An antibody Fv against a DUF2116 family zinc-ribbon protein

A glutamate in a loop of the target lies amid side chains from both the heavy and the light chain of the starting antibody. The target is a DUF2116 family Zn-ribbon domain-containing protein from Flavobacteriia, possibly a single domain of it. All structures and binding effects here are computational predictions, not measurements.

Target sequence: MSSICKNCGTVIRGRVDKKYCDDSCRSSYHNNKYGDVTRTMRSTHRLLRRNWKILSHYYNNGATEVSYGLLHSEGFIPEYVTGVIVNESTVKYRCYEYTFEIDNEGCIHIDAGYEGY

Starting Fv: VH: QVQLVQSGAEVKKPGASVKVSCKASGYTFTDYYIHWVRQAPGQGLEWIGKIKIRNGQTHFNQKFEDRATLTVDRSTSTVYMELSSLRSEDTAVYYCAKMDWFSFDYWGQGTTVTVSS VL: DIQMTQSPSSLSASVGDRVTITCRTSGNVYGELAWYQQKPGKAPKLLIYNANSLEDAVPSRFSGSGSGTDYTLTISSLQPEDFATYYCQHYDGITVTFGGGTKVEIK

In silico complex, binder last:
């Protein structure tokens, strides 16, 4: 009686209910299956952390109105946020304890702490 | 279609004030600032200041900070620029302008202000 | 504040000539630079935004280039209607600065 290893395709001798050759094949199968999602999560977190560092730097140095081009040149990517705050006619974005707004003229306005919802 | 329509020409004496209007149409007025720019005869463009329509916040060129006032009437989609303590060197064409992403995409037709003794 | 120096202040050229106008900034403006055309008695007209993007309905003979502190407006083949004064402009999110202007005269 034989089955086929789900990871490597090798014939498994002895047990009908065995799905993997050994624990190594079982671990490889599960790691490969979820690896793309884990990599995406790490990449996203890295971008969020970079945005946070940039906002923190400018806010704590008193430069709370900064051009998009300047922040973009330092690697700021405004699509990576931890929250969106929508009022009737305004949209603000949250990156951890910082909030920012991009106006229609290309200026980024930075604030810190919790704003009223 | 976006339009900025300004009030008519003004003749003033030194020491007086002038108030120029700029009526906006064809876009969401409260989403933008209105900027003011002037041009003396034979001279270049000089930025005066801006007003955020939503909340009335202003910024000025330091040169005009103590003489210029910007106000908005949202119910009529109109911005007003007032320049006080007029001198002959304030003789110029005054423009209102709308900015989209770092650039003035629409301008008013201009208002000639003549200051003569 | 960023200072903007245009060169030349004026020039004369013939119809069909390639014309180049430069704008030098006192610090990096990150491509946040615009070019305007102004004819006598008229409001300025936007030609180029973001240093190198052509505004709608502007003839393709106009182009912008540059980065950092050095920017250029080029008219590839000057036409009679291009007789005007040209301005560069920067906005840092707070204040606006214009260059001194370049008057283009047709011979």
């Amino acid at each position: 009686m034989s089955s086929i290893c789900k990871n490597c395709g090798t014939v498994i001798r002895g047990r009908v209910d065995k799905k993997y050759c050994d624990d190594s094949c079982r671990s490889s199968y599960h790691n490969n299956k979820y690896g793309d999602v884990t990599r995406t999560m790490r990449s996203t977190h890295r971008l969020l952390r970079r945005n946070w560092k940039i906002l923190s730097h400018y806010y704590n140095n008193g430069a709370t109105e900064v051009s998009y081009g300047l922040l973009h040149s330092e690697g700021f990517i405004p699509e990576y946020v931890t929250g969106v705050i929508v009022n009737e006619s305004t949209v603000k974005y949250r990156c951890y304890e910082y909030t920012f707004e991009i106006d229609n003229e290309g200026c980024i306005h930075i604030d810190a702490g919790y704003e009223g919802y | 279609q976006v339009q900025l329509v300004q009030s008519g020409a003004e003749v003033k004496k030194p020491g007086a004030s002038v108030k120029v209007s700029c009526k906006a149409s064809g876009y969401t007025f409260t989403d933008y600032y209105i900027h003011w720019v002037r041009q003396a005869p034979g001279q270049g463009l000089e930025w005066i200041g801006k007003i955020k329509i939503r909340n009335g916040q202003t910024h000025f060129n330091q040169k005009f900070e103590d003489r210029a006032t910007l106000t908005v009437d949202r119910s009529t989609s109109t911005v007003y620029m007032e320049l006080s303590s007029l001198r002959s060197e304030d003789t110029a064409v005054y423009y209102c302008a709308k900015m989209d992403w770092f650039s003035f995409d629409y301008w008013g037709q201009g208002t000639t202000v003549t200051v003569s003794s | 504040d960023i200072q903007m120096t245009q060169s030349p202040s004026s020039l004369s050229a013939s119809v069909g000539d390639r014309v180049t106008i430069t704008c030098r900034t006192s610090g990096n403006v990150y491509g946040e630079l615009a070019w305007y055309q102004q004819k006598p008695g008229k409001a300025p007209k936007l030609l180029i935004y973001n240093a190198n993007s052509l505004e709608d309905a502007v003839p393709s003979r106009f182009s912008g280039s540059g980065s950092g502190t050095d920017y250029t407006l080029t008219i590839s083949s000057l036409q009679p209607e291009d007789f005007a004064t040209y301005y560069c402009q920067h906005y840092d999110g707070i204040t606006v600065t214009f260059g001194g202007g370049t008057k283009v005269e047709i011979k």

Numbering runs sequentially along each chain. Antibody residues are marked heavy or light, and unmarked residues, such as that glutamate, Glu105, are the target's. Each candidate is compared with the parent, the best design so far.

The first candidate, light p.Glu32Gln in CDR-L1, is predicted to reduce affinity sharply. The parent's glutamate hydrogen-bonds to Ser67 and the backbone of Gly69, whereas the candidate yields no reliable pose. A charged carboxylate may accept these bonds better than a neutral amide.

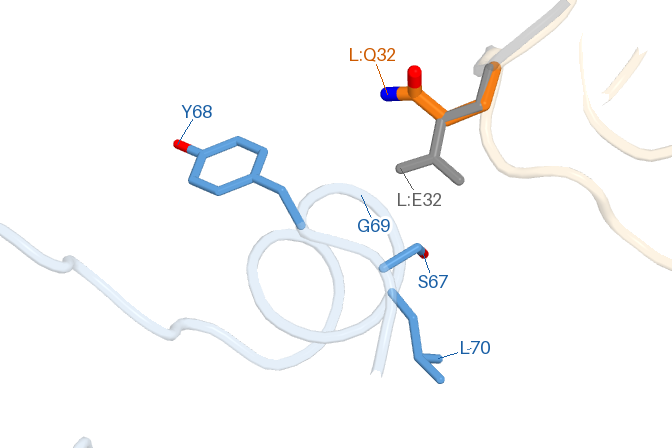
Light p.Glu32Gln on the parent's pose near Ser67 and Gly69, with the old side chain gray, the new one orange and target residues blue. These views use one predicted model apiece and draw its polar contacts as dashes; the text counts only contacts that most of the models share.

In CDR-H1, heavy p.Tyr33Arg with heavy p.His35Lys reduces modelled binding. Both original rings rest against Glu105, and the histidine hydrogen-bonds to it. Both replacements form salt bridges with it, and the arginine also reaches Asp103. The ion pairs perhaps fail to repay the cost of taking charges out of water, though neither change is tested alone.

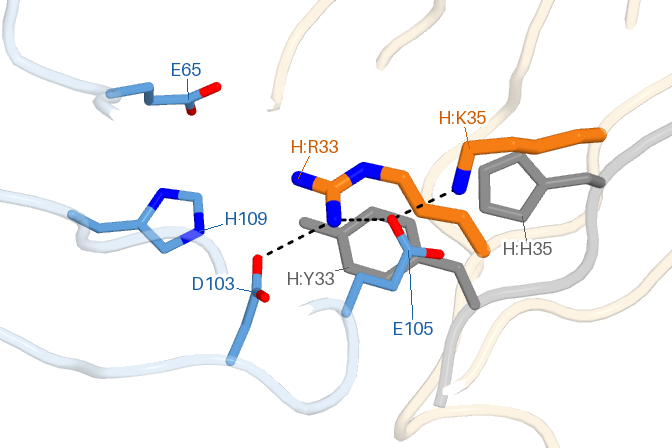
Heavy p.Tyr33Arg and p.His35Lys with Asp103 and Glu105.

For heavy p.His35Tyr alone, the computed call is much worse. No dependable pose emerges. The longer phenol probably cannot fit where the compact imidazole bonds to Glu105.

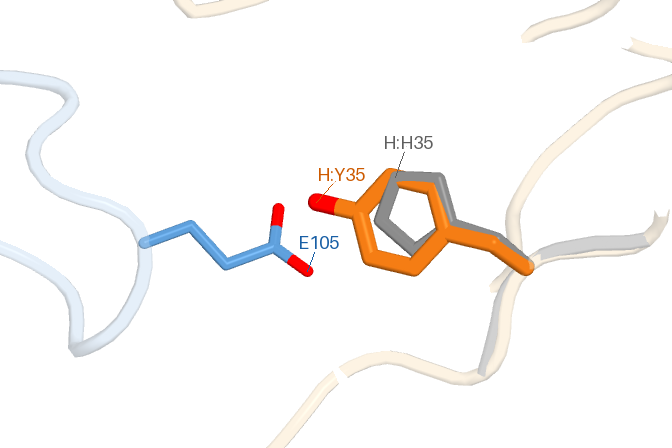
Heavy p.His35Tyr on the parent's pose beside Glu105.

Introducing heavy p.Tyr33Gln with light p.Tyr91Met brings a steep decline in predicted binding. Both tyrosines flank Glu105, and the light one, in CDR-L3, hydrogen-bonds to it, which methionine cannot do. With no trustworthy pose, the loss cannot be divided between the changes.

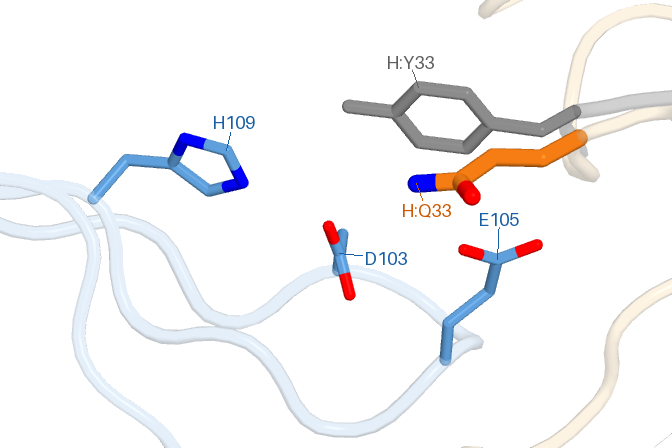
Heavy p.Tyr33Gln on the parent's pose near Asp103, Glu105 and His109.

Heavy p.Asp100Glu with light p.Gly93Ala raises predicted affinity. The CDR-H3 acid only grazes Asn104 at either length. In CDR-L3, the glycine hardly reaches Cys107, but alanine settles against Val66, Ser67 and Cys107, while light Ile94 leaves Glu65. A methyl group filling a small gap is a plausible, though unisolated, cause. Both changes pass into the new parent.

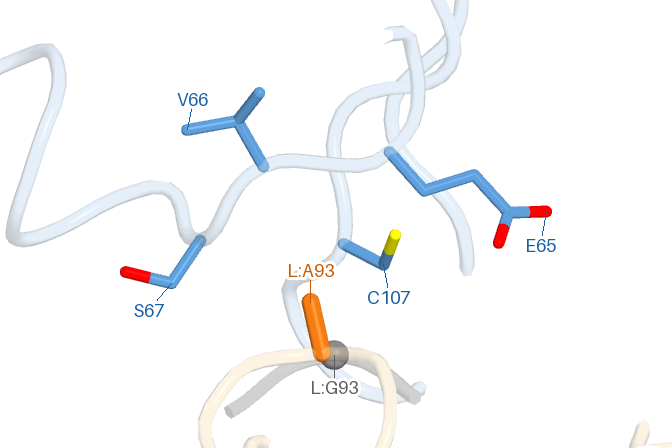
Light p.Gly93Ala with Val66, Ser67 and Cys107.

With light p.Tyr30Leu, the modelled association seems to deteriorate. The CDR-L1 tyrosine lies across Gly69, Leu70 and Ser73 of a target helix. Leucine keeps the latter residues but misses Gly69, suggesting that a flat ring better covers the backbone exposed there.

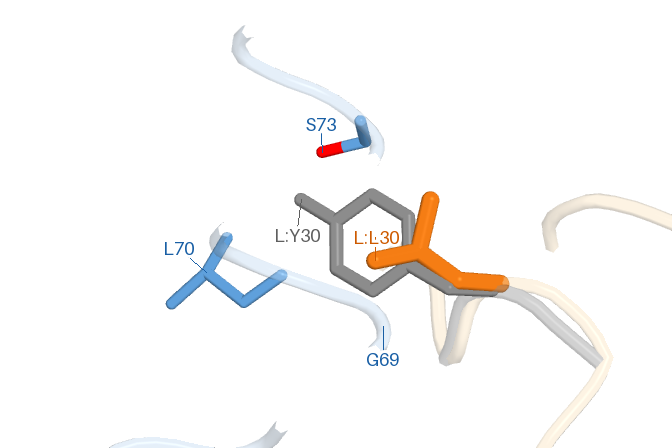
Light p.Tyr30Leu near Gly69, Leu70 and Ser73, with the parent laid onto the new pose.

Heavy p.Trp101Arg is predicted to weaken binding greatly. This CDR-H3 tryptophan nestles against Tyr68, Ile102 and Gly106 and makes a main-chain hydrogen bond with Asn104. The arginine candidate finds no convincing pose, probably because a flexible, charged chain is a poor substitute for an indole on this largely nonpolar patch.

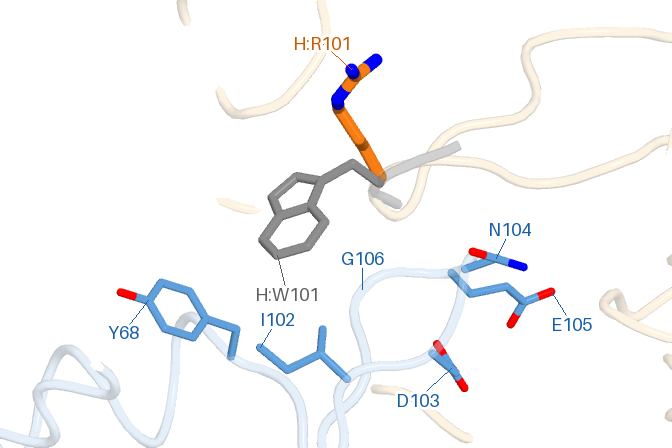
Heavy p.Trp101Arg with Tyr68, Ile102, Asn104 and Gly106.

Heavy p.His35Arg together with heavy p.Lys50Pro cuts computed binding severely. The histidine bonds to Glu105, which the CDR-H2 lysine only brushes, and the candidate cannot be placed with confidence. Arginine may crowd the glutamate, proline may distort the antibody backbone, or both.

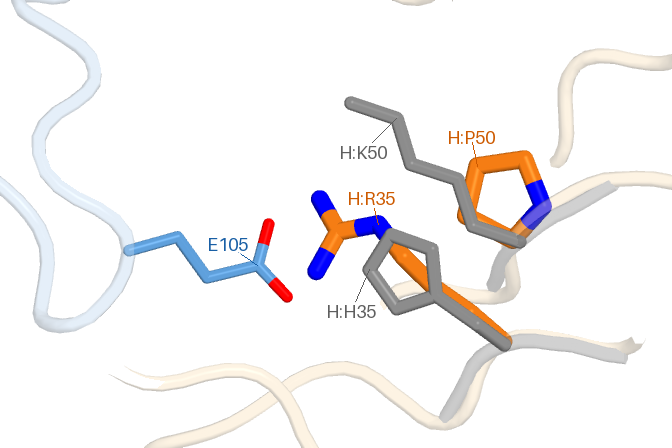
Heavy p.His35Arg and p.Lys50Pro on the parent's pose beside Glu105.

For heavy p.Phe102Leu with light p.Tyr30Trp, the prediction is far worse. In CDR-H3, leucine retains the main-chain bond to Glu105 and the contact with Gly106 but gives up Ser67. The tryptophan keeps Ser73 and loses Gly69 and Leu70. Both appear to fit less closely, and either could account for the drop.

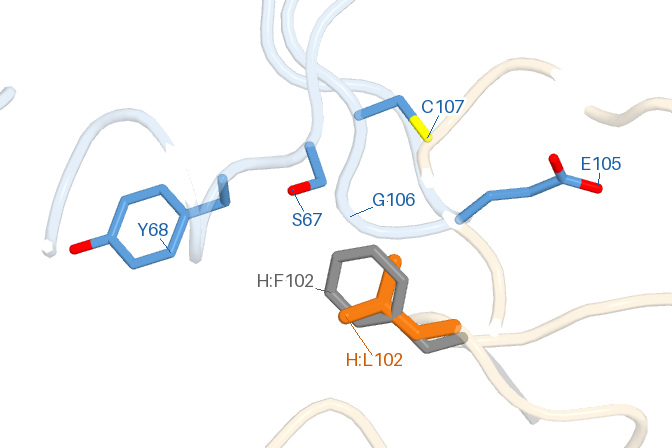
Heavy p.Phe102Leu with Ser67, Glu105 and Gly106.

Introduce heavy p.Trp101Glu and the result is a large fall in predicted binding. The main-chain bond to Asn104 survives, but the packing against Tyr68, Ile102 and Gly106 disappears. Since arginine also fares badly, the position seems to need the indole's broad surface rather than a charge of either sign.

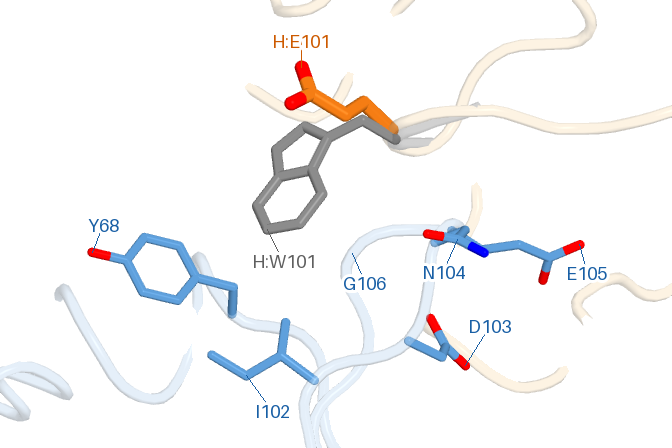
Heavy p.Trp101Glu with Tyr68, Ile102, Asn104 and Gly106.

Heavy p.Asp31Asn with heavy p.Phe102Tyr lowers computed affinity. The CDR-H1 residue keeps its backbone-mediated bond to Asn104. The tyrosine preserves the main-chain bond to Glu105 and adds hydrogen bonds to the backbone of Tyr68, Gly69 and Gly106, but no longer rests on Ser67. Burying a hydroxyl may cost more than it returns, although the lost aspartate charge could also matter.

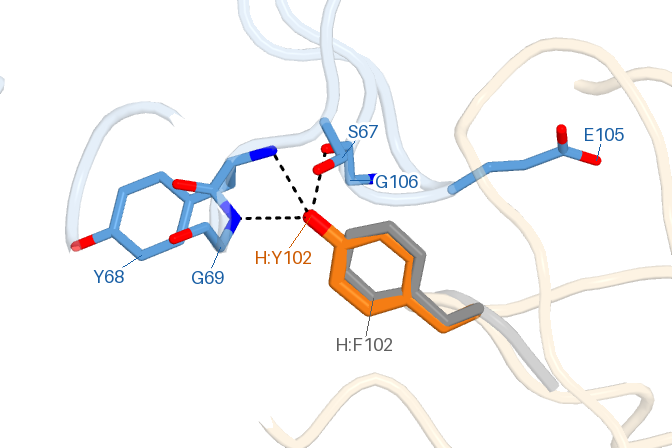
Heavy p.Phe102Tyr with Ser67, Tyr68, Gly69 and Gly106.

With heavy p.Lys50Arg, predicted association seems to weaken. Where lysine skims Glu105, arginine forms a salt bridge with Glu65. Heavy Tyr33 also gains a hydrogen bond to Asp103, and light Tyr91 meets Cys107. These added contacts do not explain the decline.

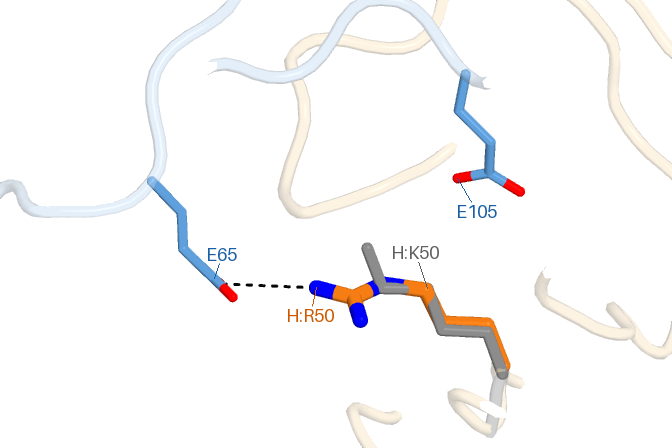
Heavy p.Lys50Arg with Glu65 and Glu105.

Light p.Ala93Met is predicted to reduce affinity markedly. Methionine touches Val66, Ser67 and Cys107, as alanine does, and extends to Glu65. A space suited to a methyl group is probably overfilled, so the additional contact may reflect crowding.

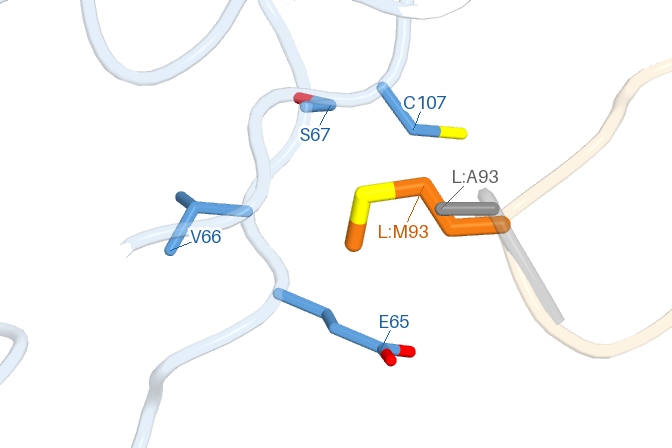
Light p.Ala93Met near Glu65, Val66, Ser67 and Cys107, with the parent laid onto the new pose.

In CDR-H2, heavy p.Lys52Arg boosts modelled binding. The lysine scarcely meets His109, whereas arginine lies against it and forms a salt bridge with Glu101. Nearby heavy Arg54 now pairs with Glu101 too. The long side chain and flat guanidinium seem well suited to combining packing with charge pairing on these strands. This candidate becomes the parent.

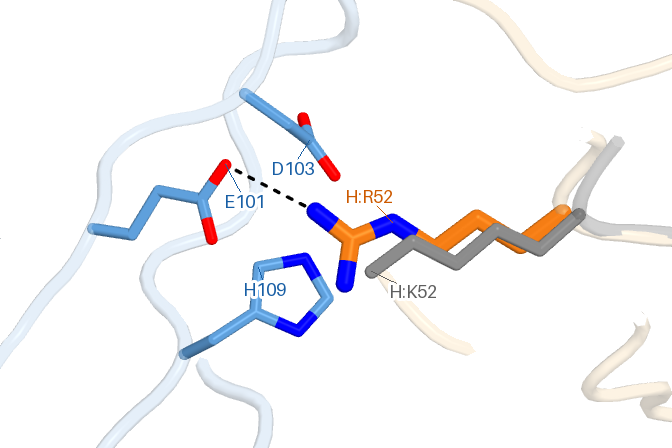
Heavy p.Lys52Arg with Glu101, Asp103 and His109.

For light p.Glu32Leu with light p.Tyr91His, the computed call is worse. Leucine cannot make the glutamate's hydrogen bonds and retains only a glancing contact with Ser67 and Gly69. Histidine still bonds to Glu105 but lacks the tyrosine's packing. A new salt bridge from heavy Lys50 to Glu105 and the return of light Ile94 to Glu65 apparently do not compensate.

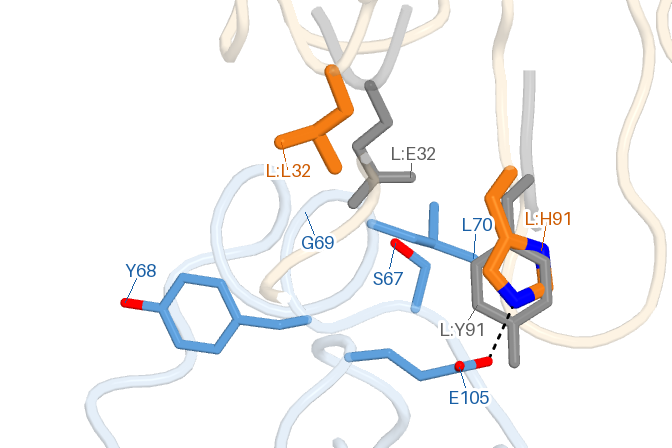
Light p.Glu32Leu and p.Tyr91His with Ser67, Gly69 and Glu105.

Heavy p.His35Tyr with heavy p.Met99Lys brings a pronounced decline in predicted binding. The tyrosine keeps the histidine's interactions with Glu105, and the CDR-H3 lysine adds a salt bridge and a bond to that residue's backbone where methionine only packs. However, heavy Phe102 loses Ser67 and its main-chain bond to Glu105, and light Glu32 loses its bond to Ser67. The new side chains may push the target loop out of register, and the tyrosine already fares badly alone.

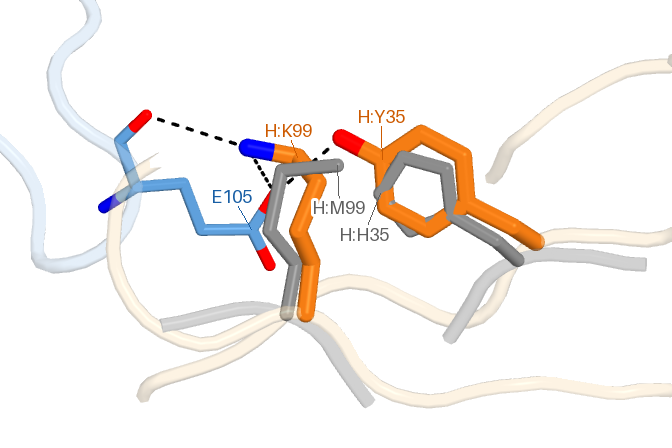
Heavy p.His35Tyr and p.Met99Lys around Glu105.

The best design overall carries heavy p.Lys52Arg, heavy p.Asp100Glu and light p.Gly93Ala. It is predicted to bind far better than the starting Fv, with moderate confidence in the modelled interface.

Final Fv: VH: QVQLVQSGAEVKKPGASVKVSCKASGYTFTDYYIHWVRQAPGQGLEWIGKIRIRNGQTHFNQKFEDRATLTVDRSTSTVYMELSSLRSEDTAVYYCAKMEWFSFDYWGQGTTVTVSS VL: DIQMTQSPSSLSASVGDRVTITCRTSGNVYGELAWYQQKPGKAPKLLIYNANSLEDAVPSRFSGSGSGTDYTLTISSLQPEDFATYYCQHYDAITVTFGGGTKVEIK

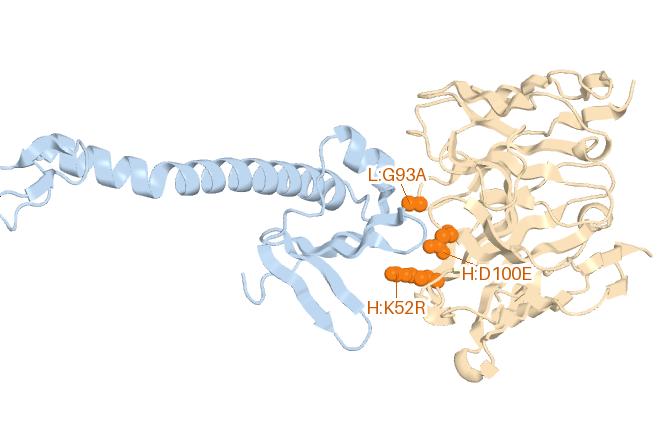
The final complex, with the target pale blue, the antibody pale orange and the side chains that differ from the start as orange spheres.

The predictions favor a binder that holds Glu105 with hydrogen bonds and close packing, using heavy His35 and light Tyr91 as donors and heavy Tyr33 and Met99 as walls. They favor the large indole of heavy Trp101 over Tyr68 and Ile102, and the plain ring of heavy Phe102 beside it, with both main chains bonded to the target loop. Along the helix, they prefer tyrosine at light 30 and a carboxylate at light 32. Light 93 appears to suit a side chain as small as alanine, and heavy 52 an arginine that reaches Glu101 and His109.

They disfavor charge at heavy 101, bulk at heavy 35 or light 93, and arginine at heavy 50. Every candidate that introduces a positive side chain at heavy 33, 35 or 99 also fares worse, though always with a second change present. On this acidic site, the models appear to reward a new salt bridge only when the surrounding fit suits it.